Nanobody variants against a SiaC family protein

The starting design is a nanobody that rests its three binding loops (CDRs) and part of its framework against the beta strands of a bacterial SiaC family regulatory phosphoprotein domain-containing protein.

Target sequence: MKSLHIEADDDTPKVYLDPDAGIFLLEGKSLPENAFDFYEPILKWVEAFFNSENTTQKTAVNFNLDYFNTASSKQIAKLLKIIENSPASETVTVKWHYDEEDTDMLKAGKRYGKLIKIHFEFIENPEED

Starting nanobody: QLQLVESGGGLVQPGGSLRLSCEASGFISSDSLDAWYRQAPGKQRELVAFIFFYGATSYADSVKGRFTISRDNAKNTVYLQMNSLRPEDTAIYYCAKIEFIPGRPSETYWGKGTPVTVSS

Folding the sequences together gives this model.
Amino acid sequence: MKSLHIEADDDTPKVYLDPDAGIFLLEGKSLPENAFDFYEPILKWVEAFFNSENTTQKTAVNFNLDYFNTASSKQIAKLLKIIENSPASETVTVKWHYDEEDTDMLKAGKRYGKLIKIHFEFIENPEED
Amino acid sequence: QLQLVESGGGLVQPGGSLRLSCEASGFISSDSLDAWYRQAPGKQRELVAFIFFYGATSYADSVKGRFTISRDNAKNTVYLQMNSLRPEDTAIYYCAKIEFIPGRPSETYWGKGTPVTVSS
Repeated sequence: MKSLHIEADDDTPKVYLDPDAGIFLLEGKSLPENAFDFYEPILKWVEAFFNSENTTQKTAVNFNLDYFNTASSKQIAKLLKIIENSPASETVTVKWHYDEEDTDMLKAGKRYGKLIKIHFEFIENPEED
Repeated sequence: QLQLVESGGGLVQPGGSLRLSCEASGFISSDSLDAWYRQAPGKQRELVAFIFFYGATSYADSVKGRFTISRDNAKNTVYLQMNSLRPEDTAIYYCAKIEFIPGRPSETYWGKGTPVTVSS
């Protein structure tokens, strides 16, 4: 299956979903003007991959977001729900990154971890030297 | 052409440490990921660690807490510090750089590999 790569913009995250590399990542800020339009190709990709691939392989999906608005929050929940409802739900770990002292980002990730029955890991990013 | 050369592998006793280096030469895009993979005899190559575009890091569960990936941009070098080594860490270790060039598919560049053996 082809990888999905979306370049970061001022208000939208970088997206890199590459099964051959084993890297699945959303990184940056998520403040799209239309969250549905931004996330739709991502949601379709995730649904196609995790439902049509042999997914017995352990897979990590990384979120390293600086900020996301309420509309993006709903789309992220849909993304996670797609994985939860797929054959991959037992083999995927969501790695939720947050910067040191960003208690709001940590709380957001923990809220998803309570809502979605997939394994979550919460990873504190060190401060840049 | 971008070339990656690993070094620092060798034979080490269990509980020991090694530091792998991956030096890049040639043209380097500013939009790239740095990663370490390993391949044990009879196994498929597996992702060990990578550095995100903005510098955060991620690790395979089997090495978390023991291995550290880092980058020195001045030397165009990526490191893998391996501590508390175990016999199951025995593998050929490969560095990789995934480059993104506008208007082209992403390209993955691989090093030749550096063998690591953990044995008494």

All structures and effects on binding here are computed estimates, plausible but not measured. Numbering is sequential along each chain and follows no antibody scheme.

The binder's Leu33, Phe50, Ile98 and Phe100 cover a patch formed by target His5, Tyr16 and Ile23. In CDR2, Phe52, Phe53 and Tyr54 gather around target Leu25 and Glu27. Salt bridges join binder Asp31 to target Lys14 and binder Lys64 to target Glu121. Each candidate makes replacements in the running best, initially this nanobody.

What does p.Ser58Asp do in CDR2? It is predicted to weaken binding and is dropped. The serine hydrogen-bonds to target Asn62, whereas the aspartate candidate cannot be placed reliably on the target. A charged carboxylate may be a poor substitute for the small, neutral hydroxyl.

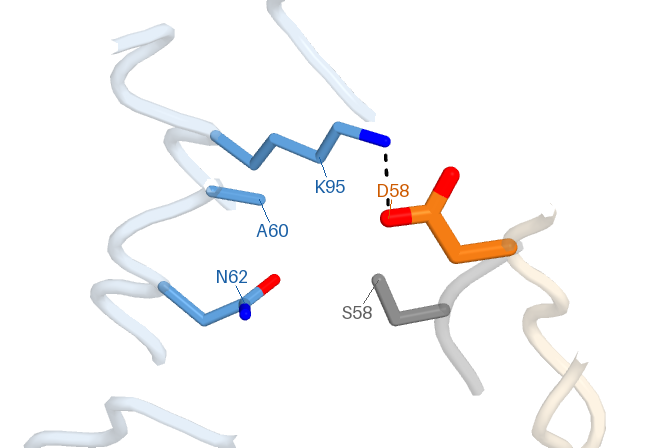
The site of p.Ser58Asp, with the old side chain gray, the new one orange, and target Ala60, Asn62 and Lys95 blue. Each close-up shows one of several predicted models, with close polar atoms joined by dashes; the description keeps to bonds found in a majority of the models.

How does p.Phe50Ser fare in the same loop? It brings a large predicted loss, so Phe50 stays. The ring lies against target Ile23, and without it no dependable binding arrangement emerges. Serine is probably too small and polar to cover that hydrophobic side chain.

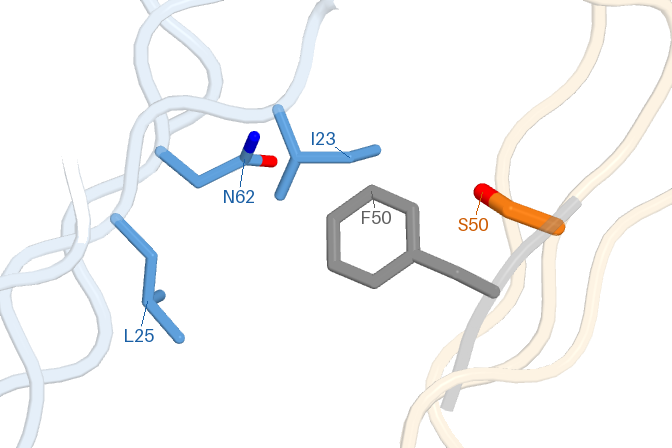
The replacement p.Phe50Ser beside target Ile23, Leu25 and Asn62.

What follows from p.Leu33Phe + p.Ser58Thr? The pair is predicted to impair binding severely and is set aside. Leu33 in CDR1 nestles against target Tyr16 and Ile23, and Ser58 bonds to target Asn62, but their successors' contacts are uncertain. Added bulk could crowd either site, and neither replacement can be blamed alone.

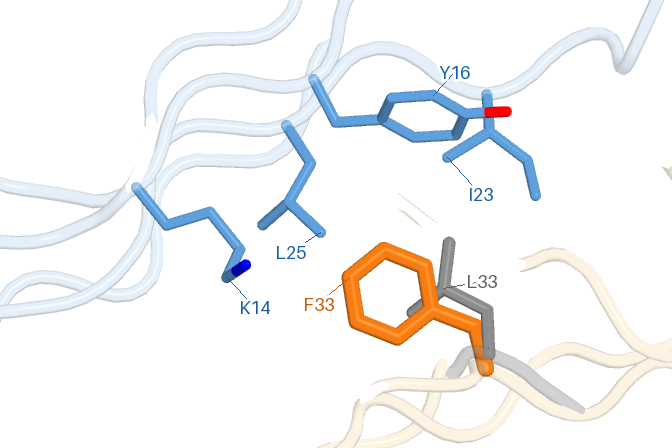
The replacement p.Leu33Phe, laid onto the earlier pose, with target Lys14, Tyr16, Ile23 and Leu25.

What does adding a hydroxyl through p.Phe53Tyr do? The result is a predicted loss, leaving the running best unchanged. Phe53 leans on target Lys14 and Leu25 while its backbone hydrogen-bonds to target Glu27. The tyrosine candidate has no trustworthy placement, so a poor fit for the longer, more polar side chain is only a guess.

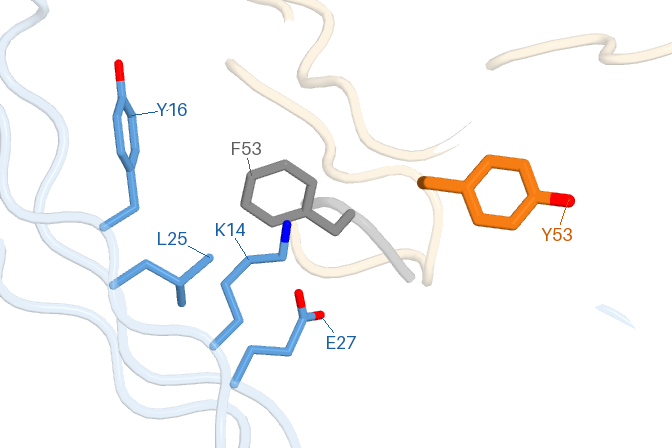
The replacement p.Phe53Tyr near target Lys14, Tyr16, Leu25 and Glu27.

How does p.Phe53Trp compare with the running best? It is also predicted to weaken binding and is discarded. Whether the contacts with target Lys14, Leu25 and Glu27 survive is unclear. Together, the tyrosine and tryptophan results suggest that this position dislikes extra bulk.

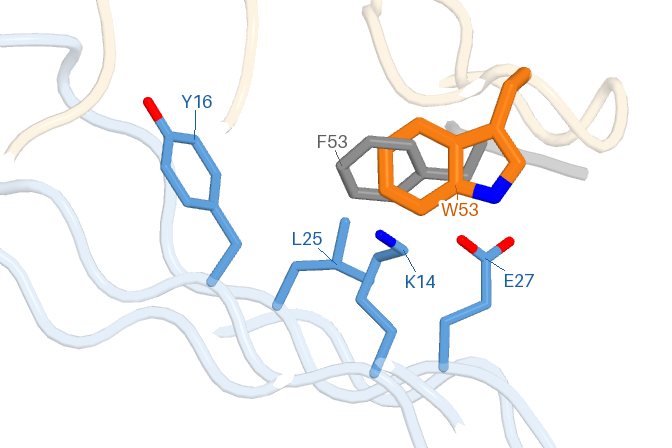
The replacement p.Phe53Trp, overlaid on the earlier pose, with target Lys14, Tyr16, Leu25 and Glu27.

What happens with p.Phe100Pro + p.Ser106Glu in CDR3? A large predicted loss rules the pair out. Phe100 rests on target His5 and Tyr16, while Ser106 only grazes that tyrosine, and the altered nanobody finds no convincing position. Losing the ring, constraining the backbone or adding a charge could each contribute.

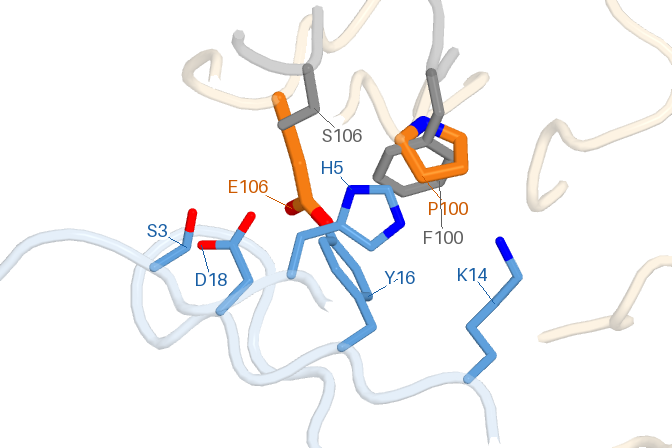
The pair p.Phe100Pro + p.Ser106Glu, superimposed on the earlier pose, near target His5, Lys14, Tyr16 and Asp18.

What is the effect of p.Thr57Asn in CDR2? It is predicted to strengthen binding greatly, and this candidate becomes the running best. Both residues merely brush target His97. An unfavorable approach between binder Asp31 and target Glu7, both negative, disappears elsewhere, but the local contacts do not explain so large a change.

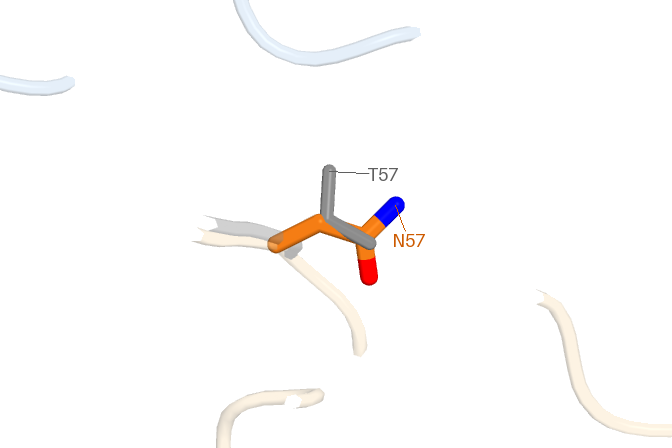
The replacement p.Thr57Asn, with no target residue close enough to be drawn.

How does p.Tyr54Arg + p.Ser106Pro turn out? It gives a predicted gain, and both replacements are carried forward. Tyr54 lies against target Glu27 and Gly28, with a backbone hydrogen bond to the former, while arginine instead forms a salt bridge with target Asp66. Ser106, by now hydrogen-bonded to target Tyr16, gives way to a proline that sits against target His5 and Tyr16.

Elsewhere, binder Ser58 and the Gly103 backbone gain hydrogen bonds to target Lys95 and Glu7, respectively, and binder Phe53 loses its packing on target Lys14, Tyr16 and Leu25. The charge pairing and the proline's contacts may both help, but their shares cannot be separated.

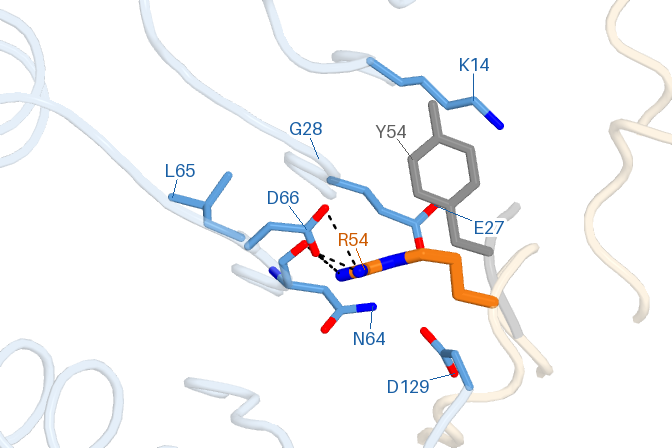
The replacement p.Tyr54Arg among target Glu27, Gly28, Asn64, Asp66 and Asp129.

What does p.Pro106Val change? Predicted binding is about the same, and proline is retained. Valine meets the same target residues, His5 and Tyr16, suggesting that a compact nonpolar side chain serves here without needing proline's ring.

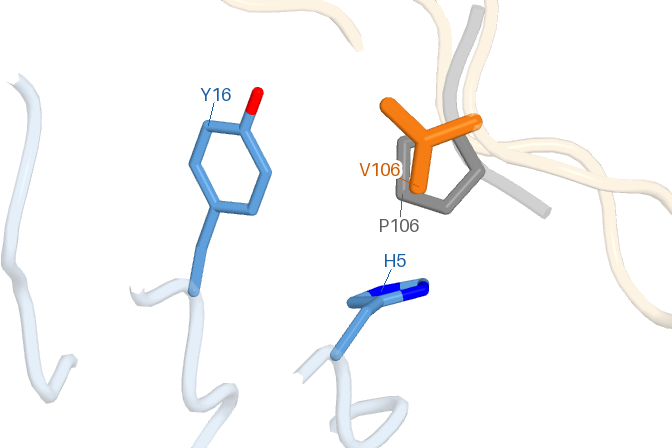
The replacement p.Pro106Val beside target His5 and Tyr16.

What comes of p.Pro102Arg in CDR3? It leaves predicted binding essentially level and is not adopted. Proline scarcely reaches target Glu7, whereas arginine forms a salt bridge with it and hydrogen-bonds to the backbone of target Ala8. The cost of immobilizing a flexible, well-hydrated side chain may offset these bonds.

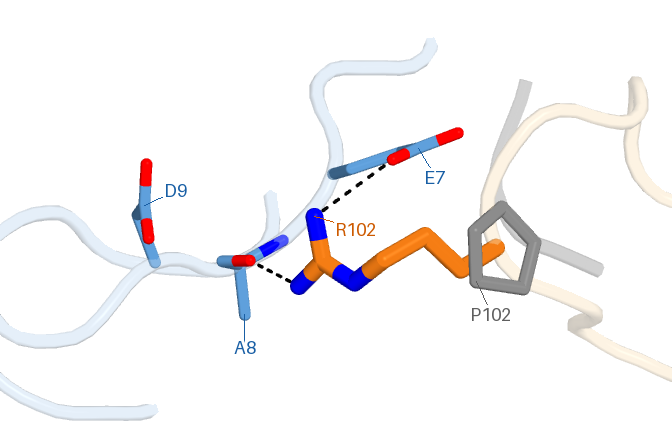
The replacement p.Pro102Arg near target Glu7, Ala8 and Asp9.

How does the nanobody respond to p.Ser58Leu? The replacement is predicted to impair binding, so serine remains. Leucine packs against target His97 but cannot make serine's hydrogen bond to target Lys95, and the binder's Tyr59 backbone loses its bond to that lysine too. The new packing apparently fails to compensate.

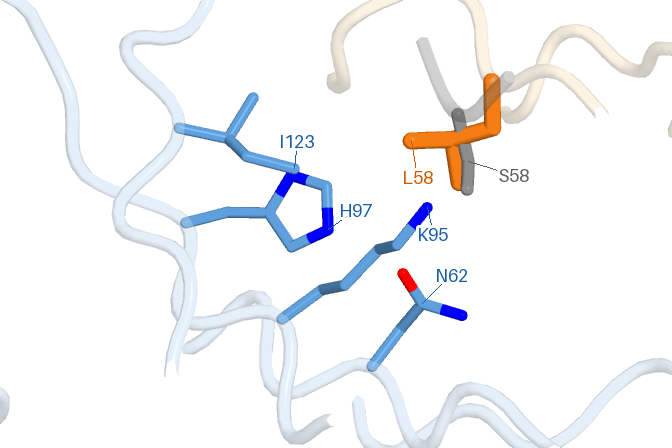
The replacement p.Ser58Leu with target Asn62, Lys95, His97 and Ile123.

What does moving a side-chain branch through p.Leu33Ile do? It is predicted to improve binding and joins the running best. At this stage the leucine packs only against target Ile23, while isoleucine reaches target Tyr16 as well. Its shape seems to fit this hydrophobic patch better at the same size.

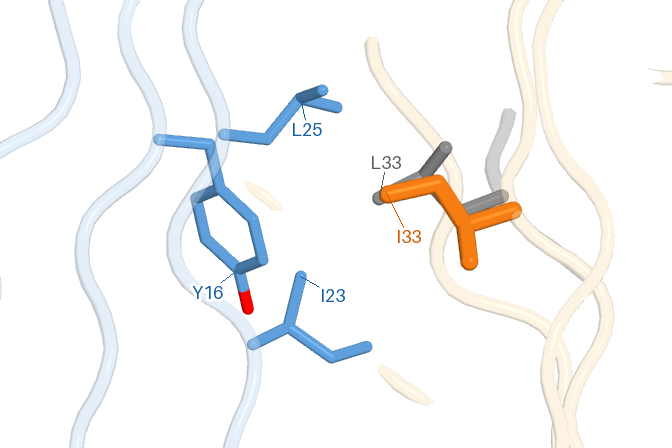
The replacement p.Leu33Ile beside target Tyr16, Ile23 and Leu25.

Where does p.Ser58Pro lead? It produces a predicted loss and is left behind. Proline gives up the hydrogen bond to target Lys95 and makes only glancing contacts. New bonds from the binder's Arg54 and Ala56 backbones to target Asn64 and Asn125 suggest that the loop shifts, apparently without making up for the missing hydroxyl.

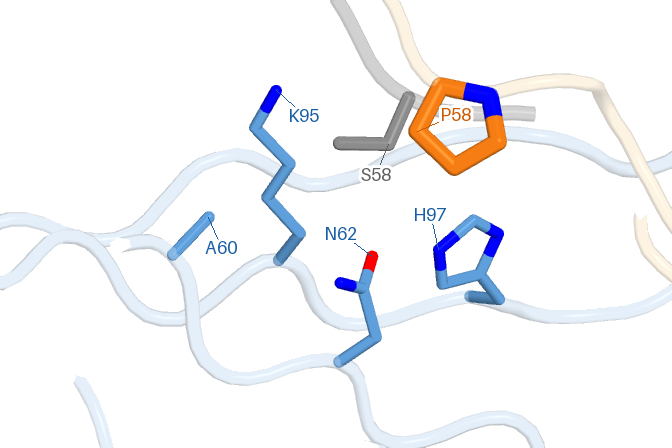
The replacement p.Ser58Pro near target Ala60, Asn62, Lys95 and His97.

What happens when p.Phe53Gly removes a side chain? There is a predicted gain, and glycine is kept. By now the phenylalanine only skims target Glu27 and Asn64, and glycine itself touches little. Around it, binder Phe52 gains packing against target Glu27, while binder Arg54 makes a backbone-to-backbone hydrogen bond with target Asp129, which framework Arg71 also contacts. Shedding an underused ring may let the loop settle more favorably.

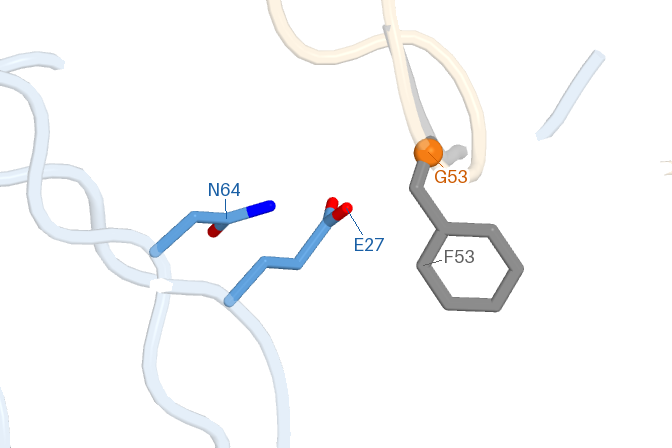
The replacement p.Phe53Gly with target Glu27 and Asn64.

How does p.Arg104Gln in CDR3 play out? Predicted binding hardly moves, and the running best stands. Either side chain makes only marginal contact with target His5 and Glu7, so the positive charge probably contributes little.

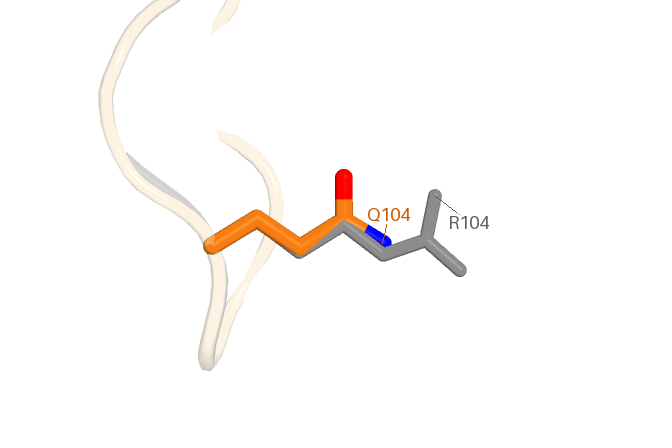
The replacement p.Arg104Gln, with no target residue within drawing range.

What results from p.Ser58Gly? It is predicted to weaken binding and is not kept. Glycine has no lasting contact with the target, and the bonds from binder positions 58 and 59 to target Lys95 vanish. Binder Arg54 also loses its salt bridge to target Asp66 and its backbone bond to target Asp129, hinting that serine steadies the wider loop.

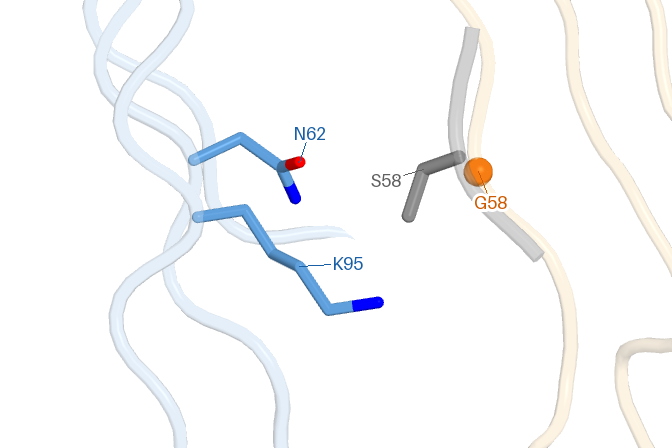
The replacement p.Ser58Gly beside target Asn62 and Lys95.

What does p.Ala56Leu do within CDR2? The outcome is a predicted loss, so alanine stays. Leucine presses against target Asn64 and His97, which alanine only brushes, but binder Phe52 loses contact with those same residues. The backbone bond between binder Arg54 and target Asp129 also goes. The larger side chain seems to gain its contacts at its neighbors' expense.

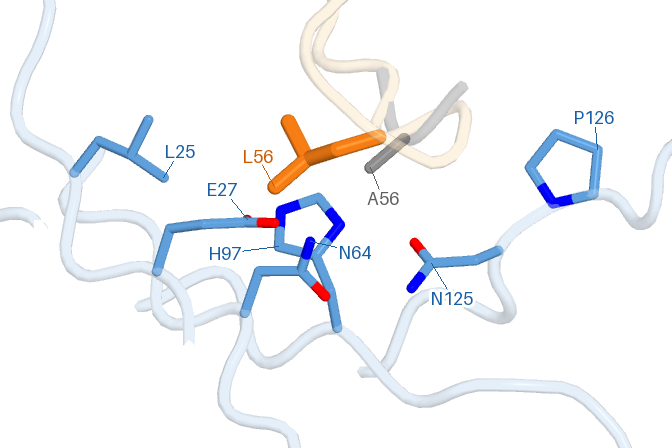
The replacement p.Ala56Leu among target Asn64, His97, Asn125 and Pro126.

How does p.Phe52Thr fare? Predicted binding is roughly unchanged, and phenylalanine is retained. Threonine keeps the packing on target Leu25 and Glu27 and adds a hydrogen bond to the latter, but gives up target Asn64 and His97. Binder Ala56 takes over the contact with Asn64, and binder Arg54 trades salt bridges it has acquired with target Asp99 and Glu128 for packing on target Glu27 and Gly28. These exchanges appear to cancel.

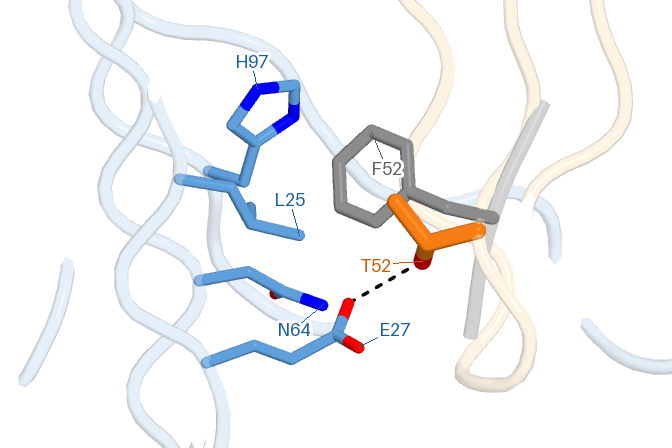
The replacement p.Phe52Thr with target Leu25, Glu27, Asn64 and His97.

The best design overall carries p.Leu33Ile + p.Phe53Gly + p.Tyr54Arg + p.Thr57Asn + p.Ser106Pro. It shows a large predicted gain over the start, and its interface is modelled with confidence.

Final nanobody: QLQLVESGGGLVQPGGSLRLSCEASGFISSDSIDAWYRQAPGKQRELVAFIFGRGANSYADSVKGRFTISRDNAKNTVYLQMNSLRPEDTAIYYCAKIEFIPGRPPETYWGKGTPVTVSS

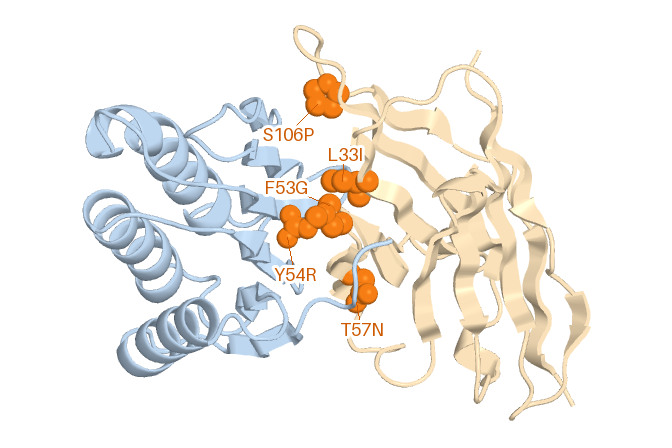
The whole final complex, with the target pale blue, the binder pale orange and the side chains that differ from the start as orange spheres.

The predictions favor a binder that covers target His5, Tyr16 and Ile23 with nonpolar side chains: isoleucine at binder positions 33 and 98, phenylalanine at 50 and 100, and proline or valine at 106. Binder position 52 can meet target Leu25 and Glu27 with either phenylalanine or threonine.

Beside that patch, they favor binder Ser58 and the Tyr59 backbone hydrogen-bonding to target Lys95, and Asn57 for reasons the contacts leave unclear. Binder Arg54, though never tested alone, complements the target's acidic Asp66, Asp99 and Glu128. Binder Asp31, Lys64 and Arg71 add salt bridges to target Lys14, Glu121 and Asp129, respectively.

The predictions argue against replacing the binder's Ser58, trading Phe50 for a small polar residue, or adding bulk at 53 and 56, where glycine and alanine are preferred. Positive charge at binder positions 102 and 104 offers no clear predicted benefit.